Fitting a nanobody to a plasmid stabilization protein

A hydrophobic patch surrounded by charges asks two things of a binder: cover the nonpolar side chains closely, and leave no buried charge without a partner. This site on a plasmid stabilization system protein from Alphaproteobacteria posed that problem. The target's L55 and L56 lay in a loop beside the strand residues L68, F70 and F84, with R52, D54, R72, E81, R82 and D89 around them.

Target sequence: MSLRFSPAAERDLEAIADYIAQDNPGRALSFIAELRQTAADIEDNPLAWPERSDLLPGLRMRPFGRYLVFYRPDQNGVRIERIFHASRDVGGGNV

Starting nanobody (VHH): QVQLVESGGGLVQAGGSLRLSCAASGRTSGIAIMGWFRQAPGKERESVAAIFVDDDEPHYADSVKGRFTISRDNSKNTVYLQMNSLKPEDTAVYYCAAPRRSSLALSRAPGYWGQGTQVTVSS

Computed backbone of the complex, before any changes:
Amino acid sequence: MSLRFSPAAERDLEAIADYIAQDNPGRALSFIAELRQTAADIEDNPLAWPERSDLLPGLRMRPFGRYLVFYRPDQNGVRIERIFHASRDVGGGNV
Amino acid sequence: QVQLVESGGGLVQAGGSLRLSCAASGRTSGIAIMGWFRQAPGKERESVAAIFVDDDEPHYADSVKGRFTISRDNSKNTVYLQMNSLKPEDTAVYYCAAPRRSSLALSRAPGYWGQGTQVTVSS
């Protein structure tokens, strides 16, 4: 059994931490710890959250605050594939 | 608004190849994921392949891994689906879709859809 983060998910984590740390470095650390605990909870019950095949083939999604954790269970554990901020569509922006 | 226009469908024999294109126009800056879906007669629509526009990271349904490749041309706002080693069970209407980033948390992700292009694989 293993909990793994894809290279894309590791980059997502770094970007989130950097973003938060600009204003609140302590919260950046605590938030990343909470996010990693959320991933550990997924590993404990990998089928608890629904598939989101309406978005991505074969991936499940767990909300975590304003973030979305996309993951794939397999016979050896759980792979976290992406972590997204659930951004609003703001005119002309990618946020 | 975003418009999505598919092209490249057609009739092909089993073992053959087709390349689908999906051109996006309009306000594309809010798109985070572009993908291909298909629906065969009497079946539910299923996701086939999707790509994250930030880093071109692809994801595939198990039924098409190794045979289909999704790619993107950012300069043309175009996503491609290269379909190789086609099988009769790949016969379906193929749709391009682009859910908005702000809608990803919804239980159903509304977004933009093309009109679909027919792919028919004869045995």
């Amino acid at each position: 059994m293993s909990l793994r983060f894809s290279p894309a998910a590791e980059r997502d984590l770094e970007a989130i931490a950097d973003y938060i740390a600009q204003d609140n470095p302590g919260r950046a650390l605590s938030f990343i710890a909470e996010l990693r605990q959320t991933a550990a909870d997924i590993e404990d019950n990998p089928l608890a959250w629904p598939e989101r095949s309406d978005l991505l083939p074969g991936l499940r999604m767990r909300p975590f605050g304003r973030y979305l954790v996309f993951y794939r269970p397999d016979q050896n554990g759980v792979r976290i594939e992406r972590i997204f901020h659930a951004s609003r569509d703001v005119g002309g922006g990618n946020v | 608004q975003v418009q999505l226009v598919e092209s490249g469908g057609g009739l092909v024999q089993a073992g053959g190849s087709l390349r689908l294109s999906c051109a996006a126009s309009g306000r594309t800056s809010g798109i985070a994921i572009m993908g291909w879906f298909r629906q065969a007669p009497g079946k539910e629509r299923e996701s086939v392949a999707a790509i994250f526009v930030d880093d071109d990271e692809p994801h595939y349904a198990d039924s098409v891994k190794g045979r289909f490749t999704i790619s993107r041309d950012n300069s043309k706002n175009t996503v491609y689906l290269q379909m190789n080693s086609l099988k009769p069970e790949d016969t379906a209407v193929y749709y391009c879709a682009a859910p908005r980033r702000s809608s990803l948390a919804l239980s159903r992700a509304p977004g933009y859809w093309g009109q679909g292009t027919q792919v028919t694989v004869s045995s």

Numbering is sequential along each chain, not by an antibody scheme. All structures and outcomes here were computed, not measured, and real binding may differ. Each step was made on, and compared with, the working design, meaning the best one up to that point.

The run began with S102G in CDR3, where the serine only grazed the target's S87 and D89. Predicted affinity was far lower, and the model could not place the nanobody reliably. Such light contacts hardly explain this, though glycine may have made the loop too flexible.

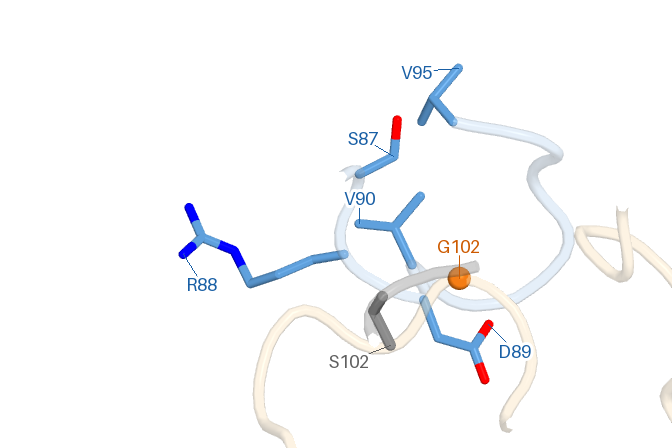
S102G laid onto the earlier pose near the target's S87 and D89, with the old side chain gray, the new one orange and target residues blue. In every panel, a dashed line is a polar contact in that particular model; the discussion ignores those that don't recur across predictions.

F52I changed a CDR2 phenylalanine that rested against the target's L56, R82 and F84. It was predicted to be very harmful, leaving no credible complex. Isoleucine is hydrophobic too, but probably could not span those three residues as a flat ring did.

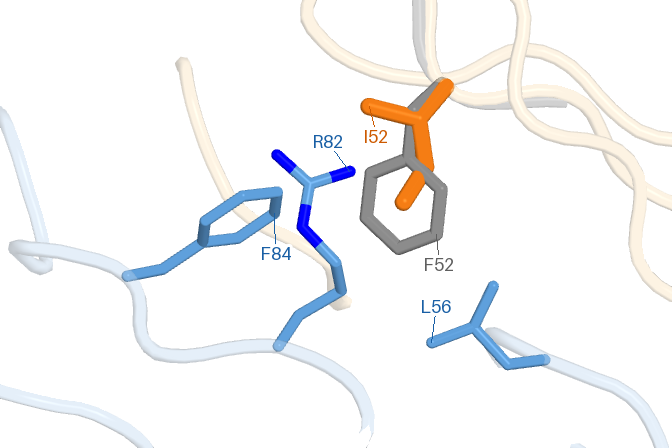
F52I laid onto the earlier pose, with the target's L56, R82 and F84.

Next came L106N in CDR3, where the leucine's contribution was a backbone hydrogen bond to the target's R52. The variant was a better predicted binder and became the working design. The asparagine barely reached R52, but the binder's I33 gained the target's L55, and its H59 moved from the target's P57, L59 and E81 to L56 and R72. The benefit may have come from this reseating, or from putting a polar group where a leucine had nothing to pack against.

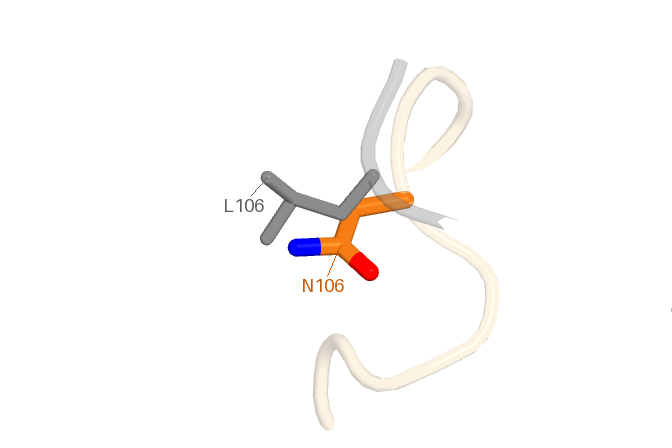
L106N, with no target residue close enough to be drawn.

A105P altered the neighboring alanine, which lay against the target's L68. The edit was predicted to be harmless but no improvement, and was not kept. Proline preserved that contact, while CDR2 traded two salt bridges to the target's R82 for a backbone hydrogen bond to it. Either compact, nonpolar residue seemed to serve.

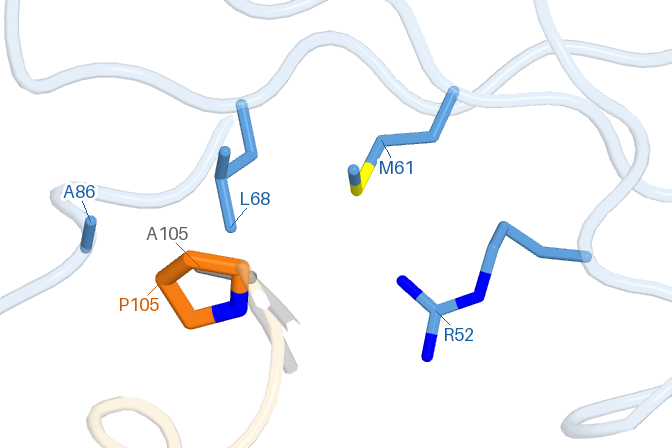
A105P beside the target's R52, M61, L68 and A86.

In A50P/S107Q, the CDR2 alanine had packed on the target's L56, and the CDR3 serine had skimmed its R52 and D54. The pair was expected to reduce affinity and was dropped. Proline touched the target's L55, L56 and P57, and glutamine hydrogen-bonded to its D54, but the binder's F37, D55 and H59 each lost a contact. The new contacts may have come at the cost of the surrounding fit, though neither edit could be blamed alone.

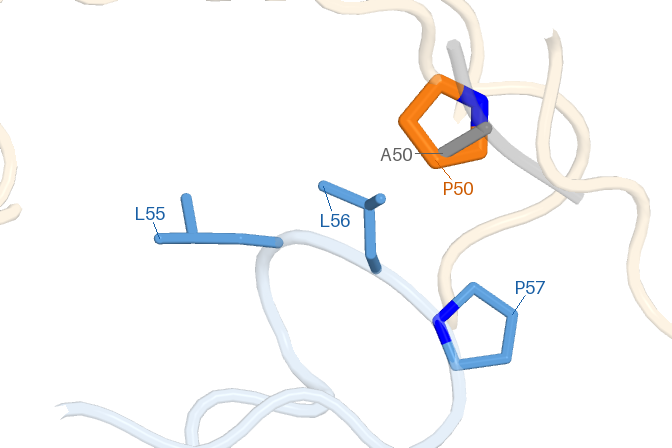
A50P against the target's L55, L56 and P57.

L104I/N106L followed. The binder's L104 had packed on the target's L55, F70 and F84 and made a backbone hydrogen bond to R52, which the binder's N106 only brushed. Predicted affinity was much lower, with no dependable pose. Since L106 merely restored the starting residue, isoleucine was the likelier cause, perhaps because branching next to the backbone fitted this hydrophobic patch badly.

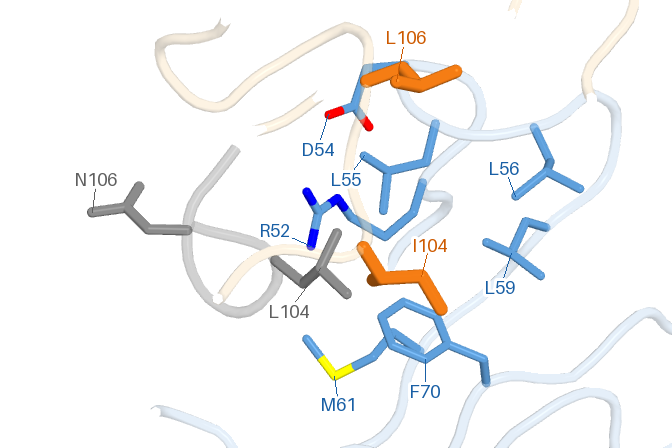
L104I/N106L laid onto the earlier pose, with the target's R52, L55 and F70.

F52L returned to the ring lying on the target's L56, R82 and F84. This was a far poorer predicted binder, and its placement was uncertain. Two aliphatic substitutes had now failed, suggesting that the position needed the breadth of an aromatic ring, which can also stack against arginine.

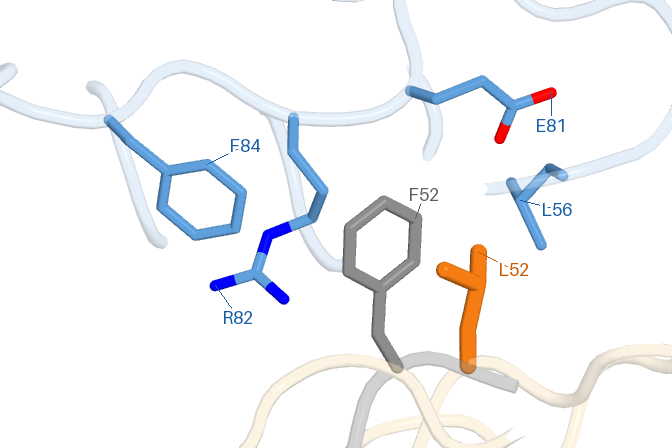
F52L with the target's L56, R82 and F84.

F52L/D54E combined that edit with a change to the binder's D54, which had formed a salt bridge with the target's R82. The combination was predicted to be very harmful and again gave no trustworthy pose. F52L alone had been enough for that, so the step showed only that a longer acid did not rescue it.

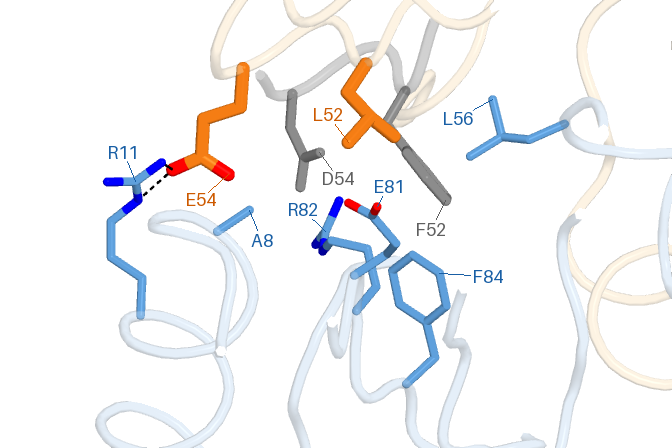
F52L/D54E near the target's R11, L56, R82 and F84.

A32V enlarged a CDR1 residue that had no consistent contact with the target. Predicted affinity was essentially unchanged, and the alanine stayed. Valine reached the target's F84, but that ring was already covered by the binder's F52 and L104, so further burial may have added little.

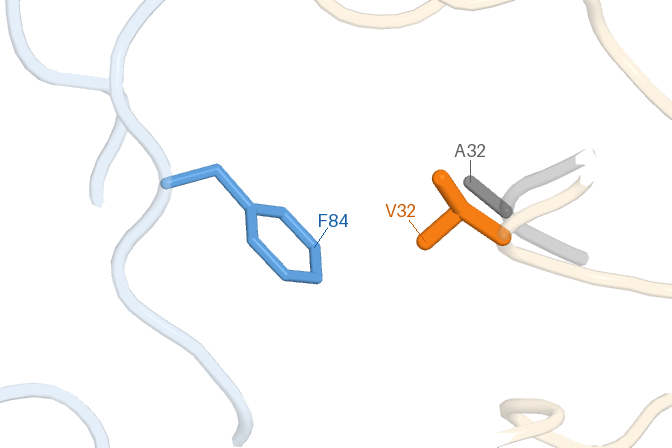
A32V next to the target's F84.

I33L/L104R changed two hydrophobic residues, the first lying on the target's L55 and L56, the second on its L55, F70 and F84. The pair was expected to reduce affinity sharply, and no convincing complex emerged. Pushing a charge into that nonpolar patch was a plausible cause, although the reshaped residue 33 may have contributed.

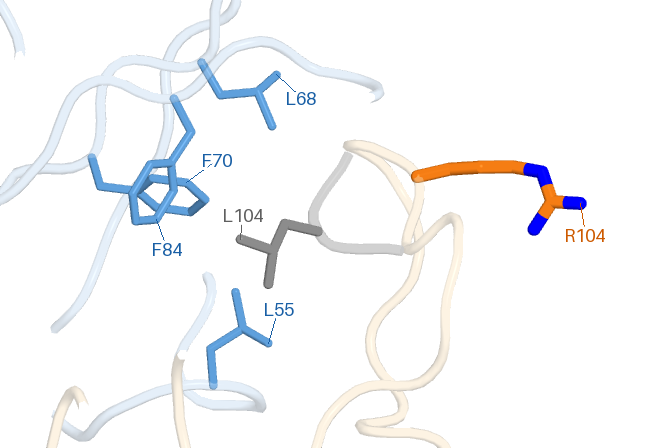
L104R laid onto the earlier pose, among the target's L55, L68, F70 and F84.

A50G/L104F replaced the alanine touching the target's L56 and the leucine on its L55, F70 and F84. Together they were predicted to be helpful, and both entered the working design. Phenylalanine kept the leucine's contacts, including the backbone bond to the target's R52, while glycine only grazed L56 and P57. The binder's H59 regained the target's E81, and its A105 lost L68. Glycine may have made room for the target's loop, or the ring may have filled the patch well; this step could not separate the two.

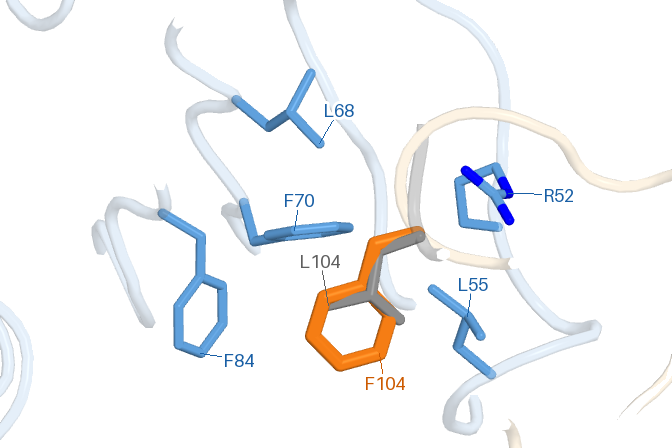
L104F among the target's L55, L68, F70 and F84.

G50D/H59F changed that glycine, close to the target's L56 and P57, and a histidine that packed on its L56, R72 and E81 and hydrogen-bonded to R72. Predicted affinity was far lower, with the binding mode unresolved. Either edit could have done it: aspartate would bring a charge against a nonpolar loop, and phenylalanine cannot make the histidine's hydrogen bond.

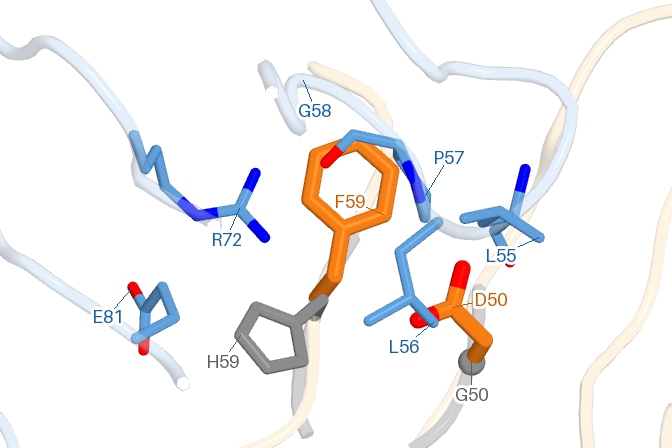
G50D/H59F laid onto the earlier pose, with the target's L56, P57, R72 and E81.

D54W/E57W replaced two CDR2 acids. The binder's D54 had paired with the target's R82, and its E57 with R79, though close to the like-charged E81. The result was a much poorer predicted binder. W54 scarcely met the target, W57 lay on its R72 and R79, and both original salt bridges were gone. The binder's D55 also switched from the target's R82 to R79, and H59 lost its hydrogen bond. Bulk apparently could not replace charge pairing along this arginine-rich edge.

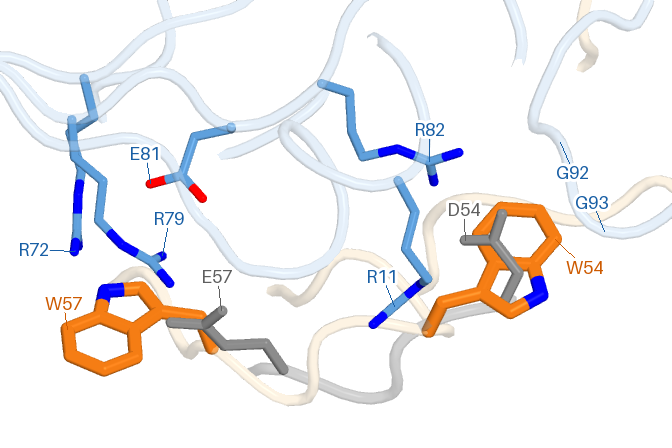
D54W/E57W with the target's R11, R72, R79 and R82.

D54E was then tried alone, lengthening the binder's acid that paired with the target's R82. It was predicted to be harmful and was discarded. Glutamate bridged both R11 and R82 of the target and packed on its A8, but the binder's D55 lost its own bridge to R82, and H59 its hydrogen bond to R72. The charge was the same, so the extra reach probably disturbed the neighboring pairings.

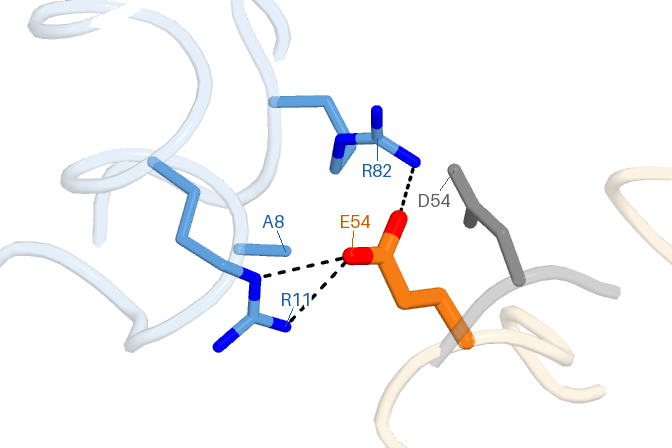
D54E with the target's A8, R11 and R82.

In H59Y/R101N, the histidine had sat on the target's L56, R72 and E81, and the CDR3 arginine had packed on its F84 and hydrogen-bonded to the backbone of R88. Predicted affinity was lower, so neither edit was kept. Tyrosine hydrogen-bonded to the target's E81 instead of R72 and touched P57, which the binder's S47 lost. Asparagine packed only on the target's V90. Losing the arginine's reach may have mattered, as may the larger ring at 59.

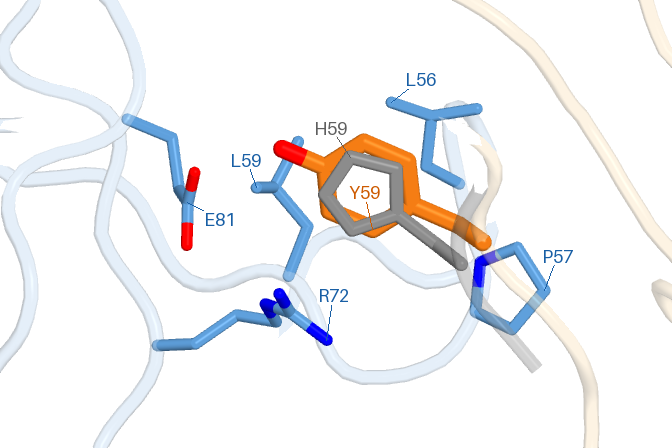
H59Y with the target's L56, P57, R72 and E81.

P99K/F104L changed a CDR3 proline resting on the target's L55 and put leucine back in place of the ring on its L55, F70 and F84. The pair was expected to enhance affinity and was carried forward. Lysine still packed on the target's L55 and added a salt bridge to its D54, despite the nearby positive R52. Leucine held the same contacts as the ring, while the binder's A105 recovered the target's L68 and its S107 packed on R52. The new charge pair was an attractive explanation, but it was not tested alone.

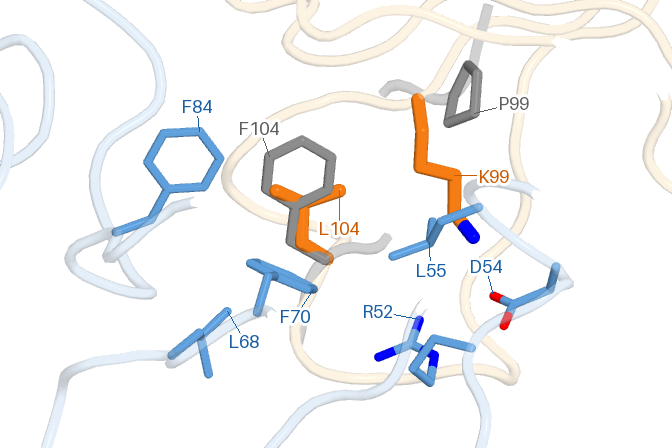
P99K/F104L with the target's R52, D54, L55, F70 and F84.

I51P/N106D involved two residues at the margin of the interface, lightly touching the target's L56 and R52 respectively. The edits were predicted to be very harmful, and the complex became ill defined. Those faint contacts did not account for it. Proline may have distorted the strand leading into the binder's F52, or the added negative charge may have been unwelcome.

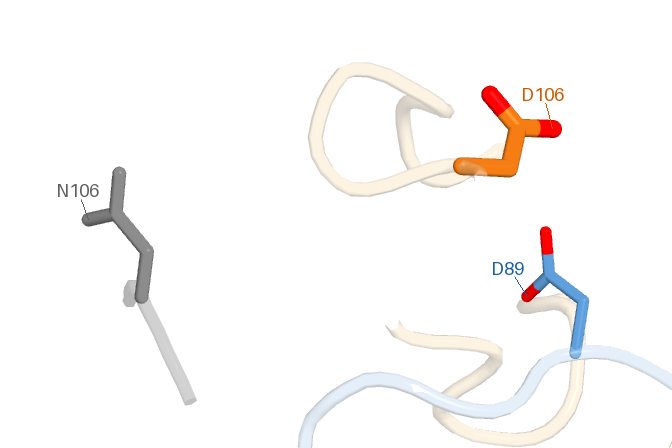
N106D laid onto the earlier pose, near the target's D89.

G50A added a methyl group where glycine just brushed the target's L56 and P57. Predicted affinity was much lower, and the glycine stayed. Alanine packed on the target's L56, but the binder's F37 lost the target's D54, and its H59 lost E81. The methyl probably kept the loop from seating as closely. Alanine had been workable in earlier designs with P99, so the size of this penalty may have depended on the surrounding residues.

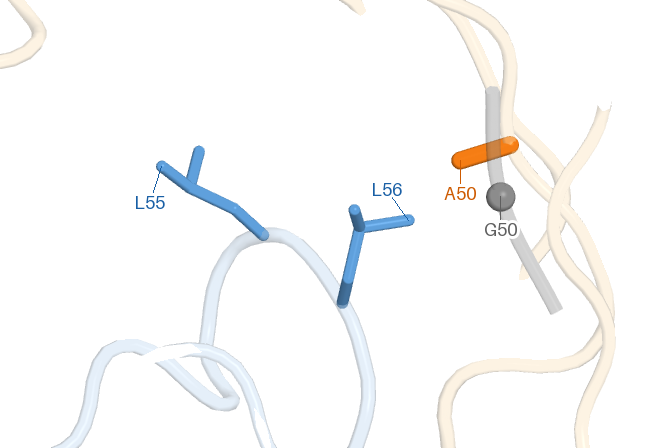
G50A against the target's L55 and L56.

The best design was therefore the one reached with P99K/F104L. It differed from the start by A50G/P99K/L106N and was a far better predicted binder, with a confidently modelled interface.

Final nanobody: QVQLVESGGGLVQAGGSLRLSCAASGRTSGIAIMGWFRQAPGKERESVAGIFVDDDEPHYADSVKGRFTISRDNSKNTVYLQMNSLKPEDTAVYYCAAKRRSSLANSRAPGYWGQGTQVTVSS

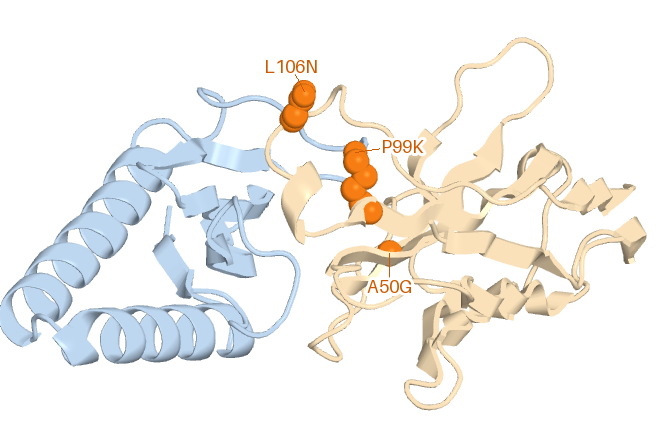
The whole final complex, with the target pale blue, the binder pale orange and the side chains that differ from the start as orange spheres.

The predictions favored a binder that covered the target's hydrophobic center with closely matched shapes. That meant an aromatic F52 over the target's L56, R82 and F84, leucine or phenylalanine at 104 against its L55, F70 and F84, and a compact residue at 105 by its L68. They also favored glycine at 50, leaving room for the target's L56 and P57. Around that center, the preferred binder had short acids at 54 and 55 for the target's R82, E57 for its R79, H59 for its R72, and K99 for its D54. In CDR3 it kept R101 along the target's F84 and R88, S102 hydrogen-bonded to its D89, and a neutral, polar N106.

The predictions disfavored aliphatic residues at 52, glycine at 102 and a longer acid at 54. On the weaker evidence of paired edits, they also argued against isoleucine or arginine at 104, proline at 50 or 51, and large rings in place of the CDR2 acids. An extra contact often brought no predicted gain when it came with the loss of others nearby.